# Shaping a minibinder against a DUF424 protein

A lone glutamate sits among the aromatic and aliphatic side chains of this site on the DUF424 domain-containing protein from Candidatus Marsarchaeota. Facing it is an 89-residue minibinder. All structures and shifts in binding here come from computation, not measurement.

Target: MNNNLSAQVYMKTHNINGKFIITLCDKELFENMNMRNKLKLNTNYFGGEIVDVDFALDNIKIGDFVTLVGPTVVKQALRRGLIKKRAIIHIAKNIEYAEVYNL

Starting binder: MSKKKSLKDLEFEFEGISIFAYIFEDPNVADITFLVRTEKSVEEARKRVEEILEELQKKYSNKLLLVEIWILDKDGNLYFEDIPLPPLN

The predicted pose of the binder on its target:
Amino acid sequence: MNNNLSAQVYMKTHNINGKFIITLCDKELFENMNMRNKLKLNTNYFGGEIVDVDFALDNIKIGDFVTLVGPTVVKQALRRGLIKKRAIIHIAKNIEYAEVYNL
Amino acid sequence: MSKKKSLKDLEFEFEGISIFAYIFEDPNVADITFLVRTEKSVEEARKRVEEILEELQKKYSNKLLLVEIWILDKDGNLYFEDIPLPPLN
């Protein structure tokens, strides 16, 4: 049913030195940031598959480190109790950053 | 059981360049986020971050470093770079 917009994120998983690192970035933020001449994202770290934010947050438990970028994914992680409000870093207007801990 | 991960922050001030480093770490990984506001060039600001990062890399020589650098210039342009650095050993 497509009457309800589902927020989407880019989700990428890395295995570095035996640690699982998961990065989530709001889809709109990632795409808009990559279209500007002055902003470049390293697609080796962020990017990956486009998934619903709920699916992504249901599947980060295997991550040793989980990085969240964007107001939507950060708000949803906060609502789920995955992060605390004081751990949210406001990089710029509509760009929020948080690490998930206590997994 | 000790705390799972720790969070600390560092501040650095250079002429026209303000740098915050947020460090979220466990015994094997340091995730370092730099927030930089600069009235100088992005290149000068980036150079200052490199100097700080070199010192942090020595401090955390046995850790995987996950580095994110956000630079906001005086015109409101936002620059982003991420750098995974394997342990020095």

Each mutant makes one swap in the incumbent, the best binder so far.

## Mutant 1

Q: Tyr79, on the binder's fifth strand, has no lasting contact with the target. What does Tyr79 to Phe do?

A: Predicted binding hardly moves, so the starting design stays. The hydroxyl may be dispensable, though the mutant's placement is too uncertain to interpret.

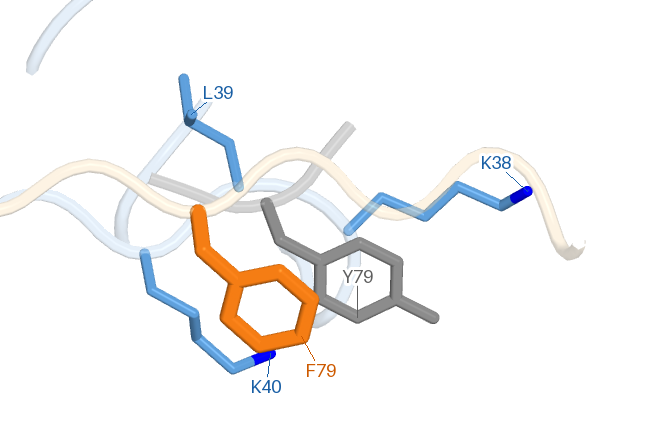
Tyr79 (gray) to Phe (orange), with target Lys38, Leu39 and Lys40 in blue. Only one of the repeated predictions is pictured each time, with dashes for its possible hydrogen bonds; the text goes by what most predictions agree on, which may be fewer bonds.

## Mutant 2

Q: Arg37, on the third strand, grazes target Ile91. How does Arg37 to Met fare?

A: The swap is predicted to weaken binding and is dropped. No reliable arrangement of the complex emerges, so contacts cannot explain why.

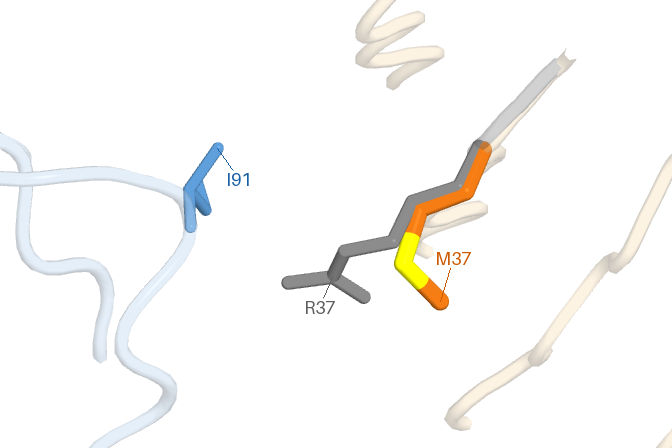
Arg37 to Met near target Ile91, with the mutant laid onto the earlier pose.

## Mutant 3

Q: Leu35, on the same strand, rests against target Ile89 and Ile91. What follows from Leu35 to Gly?

A: This mutant is predicted to bind worse, so leucine stays. Its placement is uncertain, but glycine probably leaves the isoleucines uncovered and may loosen the strand.

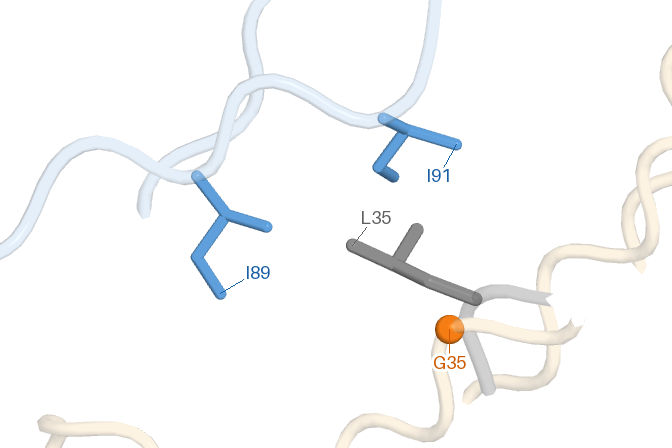
Leu35 to Gly beside target Ile89 and Ile91.

## Mutant 4

Q: Lys4, in a loop, brushes target Asn102 and Leu103. What about Lys4 to Leu?

A: Binding is predicted to stay level, and the incumbent holds. Leucine finds no consistent partner, and binder Leu64 leaves target Ile16. Position 4 seems to contribute little.

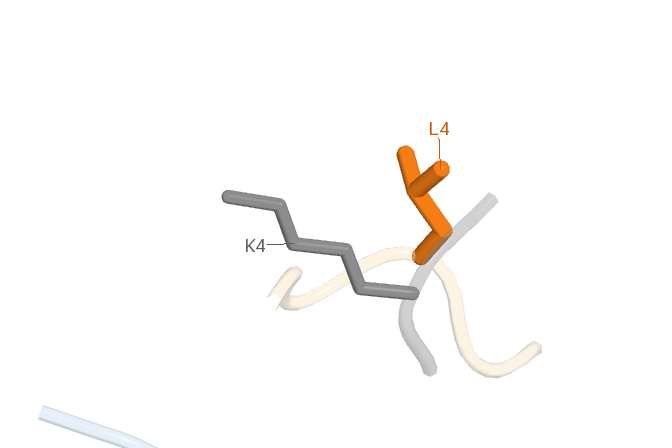
Lys4 to Leu, with the old binder laid onto the new pose and no target residue close enough to draw.

## Mutant 5

Q: Asp26, on the second strand, lies against target Phe65. What does Asp26 to Ala do?

A: It is predicted to boost binding greatly, and this mutant becomes the incumbent. Alanine only skims target Leu103, and binder Leu64 parts from target Ile16. The gain probably comes from removing a carboxylate that must shed water to sit against a nonpolar ring.

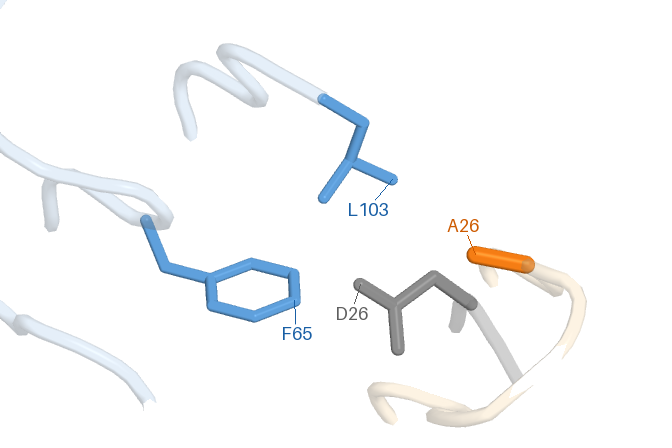
Asp26 to Ala with target Phe65 and Leu103.

## Mutant 6

Q: Leu78, on the fifth strand, touches target Leu39 and Ile91 and pairs its backbone with target Lys38 and Lys40. How does Leu78 to Met fare?

A: By the model, the mutant is far less likely to bind, and leucine stays. Methionine keeps those contacts, while binder Trp70 reaches target Ile95 and binder Phe80 gains a backbone hydrogen bond to target Asn42. The contacts do not explain the loss; perhaps branched leucine fits better than a flexible chain.

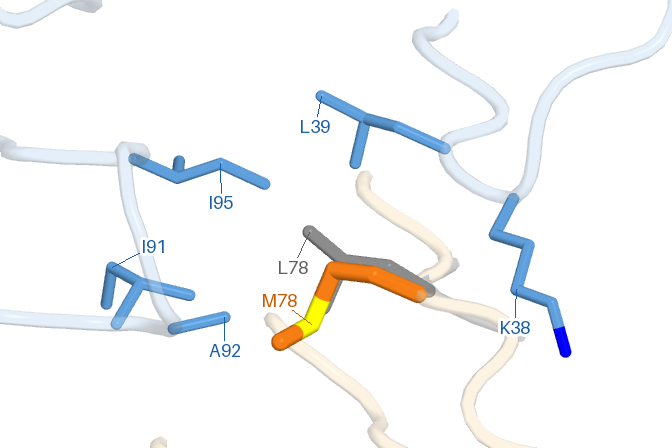
Leu78 to Met among target Lys38, Leu39, Ile91 and Ile95.

## Mutant 7

Q: Nearby Phe80 nestles against target Leu41, Tyr45 and Phe46, with a backbone hydrogen bond to target Lys40. What follows from Phe80 to Ile?

A: The swap is predicted to diminish binding sharply and is discarded. Isoleucine meets target Met33 and Leu39 instead. Binder Leu78 loses target Leu39 and Lys40, although the fourth strand gains contacts with target Ile16 and Tyr45. The ring probably seats the fifth strand against the target's aromatic patch.

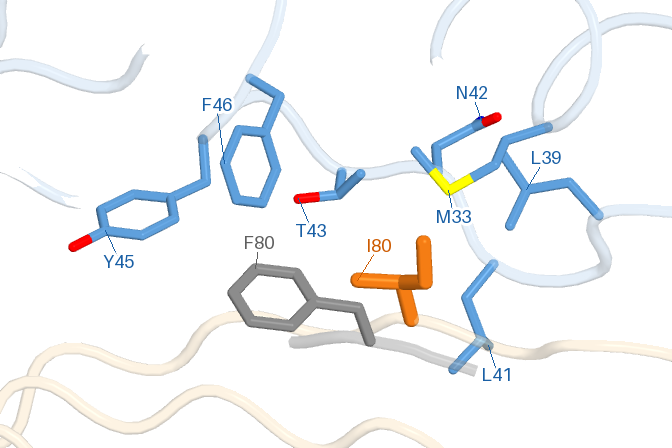
Phe80 to Ile with target Met33, Leu39, Leu41, Tyr45 and Phe46.

## Mutant 8

Q: Phe24, on the second strand, leans on target Tyr101 and Leu103. What about Phe24 to Lys?

A: The mutant is predicted to bind much worse, so phenylalanine remains. Lysine keeps only target Tyr101, binder Asp31 presses against target Glu99, and binder Phe80 loses its backbone bond to target Lys40. A charged chain is probably poor cover for this largely nonpolar surface.

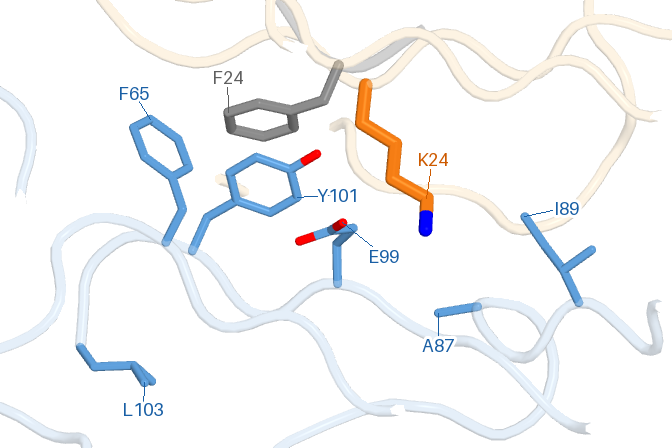
Phe24 to Lys with target Phe65, Glu99, Tyr101 and Leu103.

## Mutant 9

Q: Asn77, on the fifth strand, touches target Lys38. What does Asn77 to Gln do?

A: Predicted binding is much the same, and the incumbent stands. Glutamine keeps the contact and adds a hydrogen bond to that lysine's backbone, which may merely replace one with water.

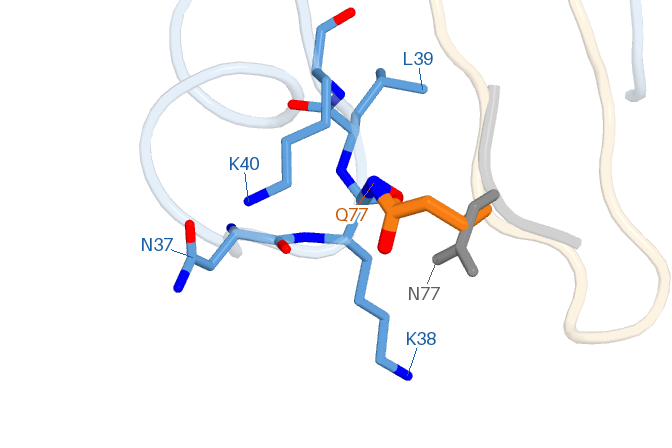
Asn77 to Gln beside target Asn37 through Lys40.

## Mutant 10

Q: Asp82, farther along that strand, sits against target Tyr45. How does Asp82 to Phe fare?

A: It is predicted to strengthen binding and joins Ala26 in the incumbent. Phenylalanine retains target Tyr45 and reaches Ile16, likely burying nonpolar surface that aspartate suits poorly.

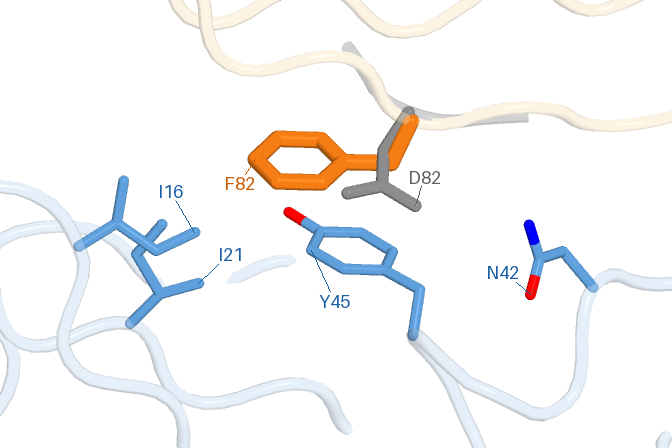
Asp82 to Phe with target Ile16, Ile21 and Tyr45.

## Mutant 11

Q: Asp31, on the third strand, touches and hydrogen-bonds to target Tyr101, close to the negative charge of target Glu99. What follows from Asp31 to Met?

A: This mutant is predicted to bind better and takes over as incumbent. Methionine lies against target Phe65, Glu99 and Tyr101. Binder Lys5 engages target Leu103 and binder Leu7 moves from target Arg86 to Tyr101, while binder Leu78 loses its backbone bond to target Lys40. Relieved repulsion and added nonpolar contact probably both help.

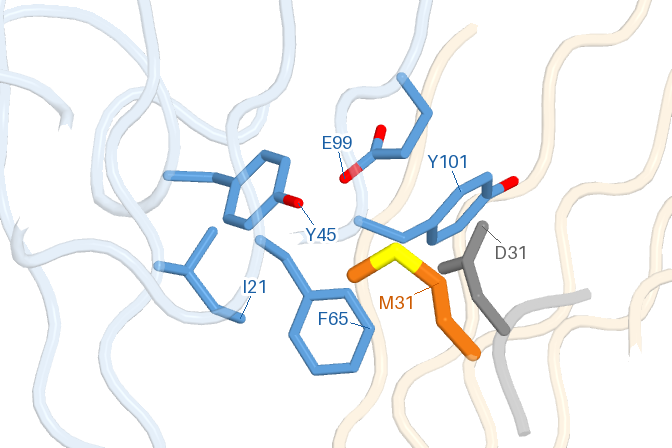
Asp31 to Met among target Phe65, Glu99 and Tyr101.

## Mutant 12

Q: Tyr22, on the second strand, covers target Ile89. What about Tyr22 to Trp?

A: The model makes this mutant less likely to bind, so tyrosine stays. Tryptophan still meets target Ile89, but binder Leu35 no longer does, and contacts around target Asn17 and Lys19 rearrange. The bulkier ring may nudge the binder out of position.

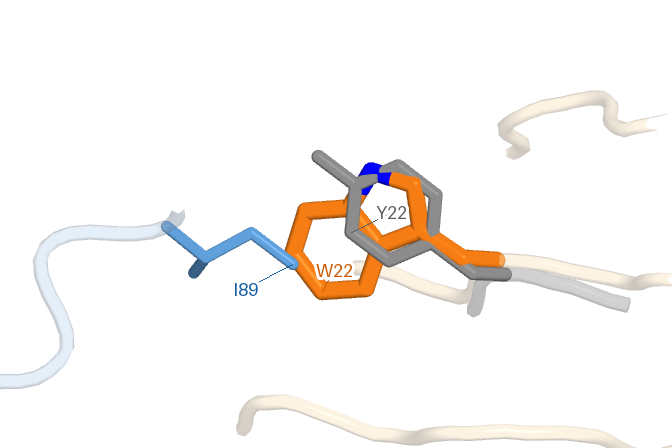
Tyr22 to Trp beside target Ile89.

## Mutant 13

Q: Asn77 now only grazes target Lys38. What does Asn77 to Tyr do?

A: No clear change in binding is predicted, and asparagine remains. The ring makes fuller contact with the lysine, but with glutamine also neutral, this position appears tolerant.

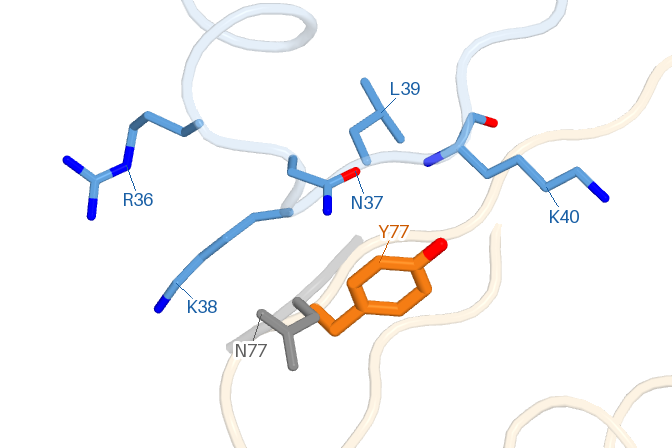
Asn77 to Tyr alongside target Arg36 through Lys40.

## Mutant 14

Q: Tyr79 now skims target Lys38, Leu39 and Lys40. How does Tyr79 to Trp fare?

A: It is predicted to bind about as well and is not adopted. Tryptophan rests on target Lys40, whose backbone regains hydrogen bonds with binder Leu78 and Phe80. Any of the aromatic rings tried here seems to serve.

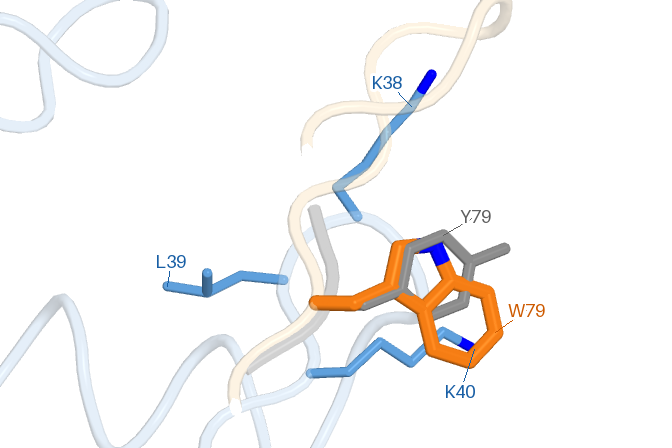
Tyr79 to Trp with target Lys38, Leu39 and Lys40.

## Mutant 15

Q: Leu64, on the fourth strand, contacts target Ile16 and Asn17. What follows from Leu64 to Met?

A: Predicted binding holds steady, leaving the incumbent in place. Methionine adds target Lys19, and binder Leu78 and Phe80 again pair with the backbone of target Lys40. The extra contacts apparently bring little net benefit.

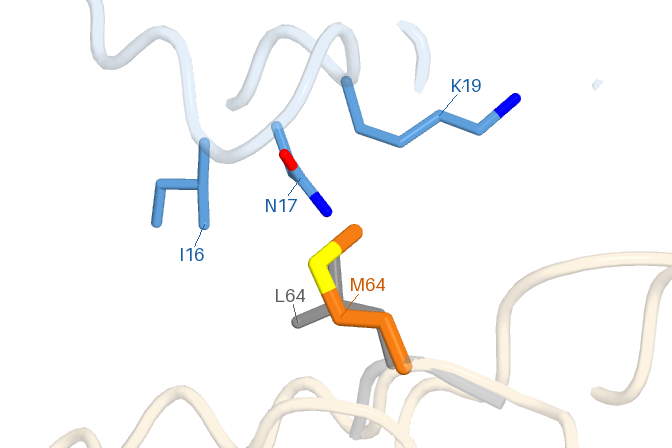
Leu64 to Met near target Ile16, Asn17 and Lys19.

## Mutant 16

Q: Glu68, also on the fourth strand, hydrogen-bonds to target Tyr45, Thr67 and Tyr97, near target Glu99. What about Glu68 to His?

A: The swap is predicted to leave binding about the same, so glutamate stays. Histidine bonds to the tyrosines but only touches the threonine, and binder Arg37 loses its hydrogen bond to the backbone of target Ile91. Those losses may cancel any relief from repulsion.

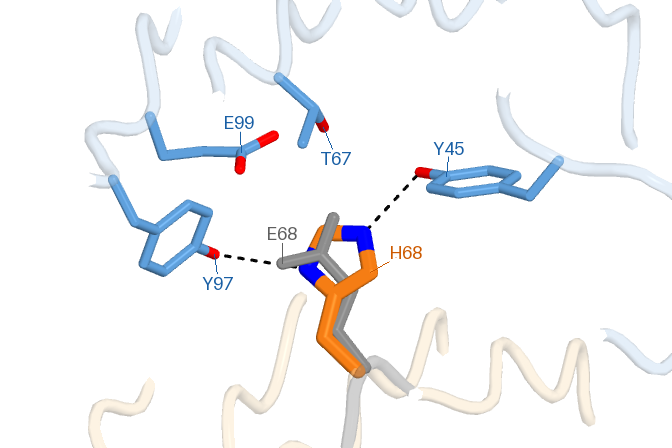
Glu68 to His among target Tyr45, Thr67, Tyr97 and Glu99.

## Mutant 17

Q: Met31 lies against target Phe65, Glu99 and Tyr101. What does Met31 to Arg do?

A: It is predicted to weaken binding severely, and methionine is kept. Arginine forms a salt bridge with target Glu99, hydrogen-bonds to Thr67 and retains Phe65, but leaves Tyr101. Fourth-strand contacts shift too, with binder Leu66 losing target Ile16 and Ile21. Since methionine outranks both aspartate and arginine, burying either charge here probably costs more than polar bonds repay.

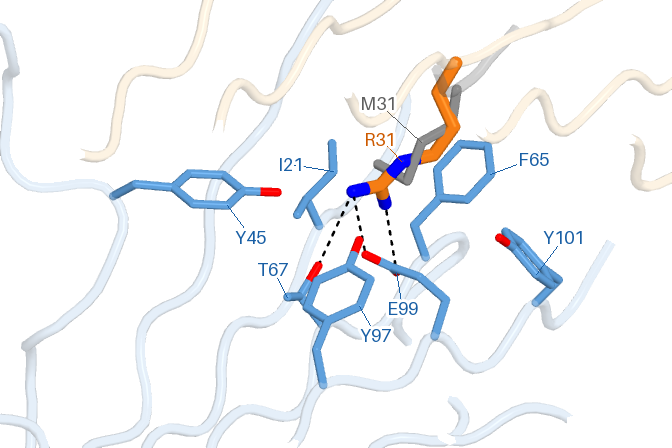
Met31 to Arg with target Phe65, Thr67, Glu99 and Tyr101.

## What the target wants

The best design carries Asp26 to Ala, Asp82 to Phe and Asp31 to Met, and is predicted to bind far better than the start.

Final binder: MSKKKSLKDLEFEFEGISIFAYIFEAPNVAMITFLVRTEKSVEEARKRVEEILEELQKKYSNKLLLVEIWILDKDGNLYFEFIPLPPLN

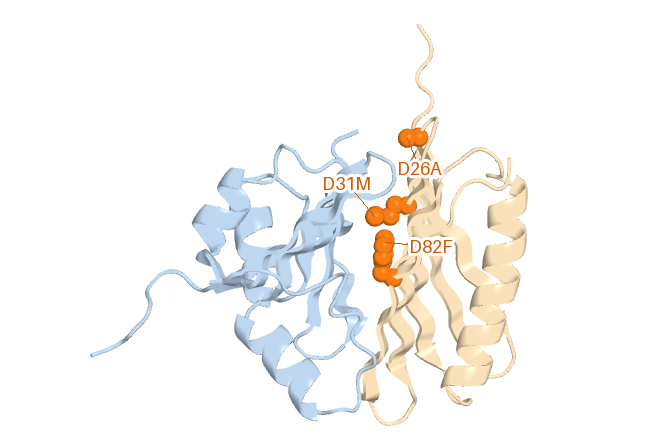
The final complex, with the target pale blue, the binder pale orange and the swapped side chains as orange spheres.

The predictions favor a largely nonpolar binder face: small alanine at 26, methionine at 31 beside target Glu99, and phenylalanine at 82 over target Ile16 and Tyr45. They also favor keeping aromatic Phe24 and Phe80 against the target's rings, and branched Leu35 and Leu78 against its isoleucines. Binder Tyr22 is preferred to tryptophan, and Arg37, which ends up bonded to the target's backbone, to methionine. Binder positions 4, 64, 68, 77 and 79 tolerate the swaps tried without clear gain.

By these predictions, a binder should avoid aspartate at 26, 31 and 82, and positive charge at 24 or 31, even when target Glu99 offers a salt bridge.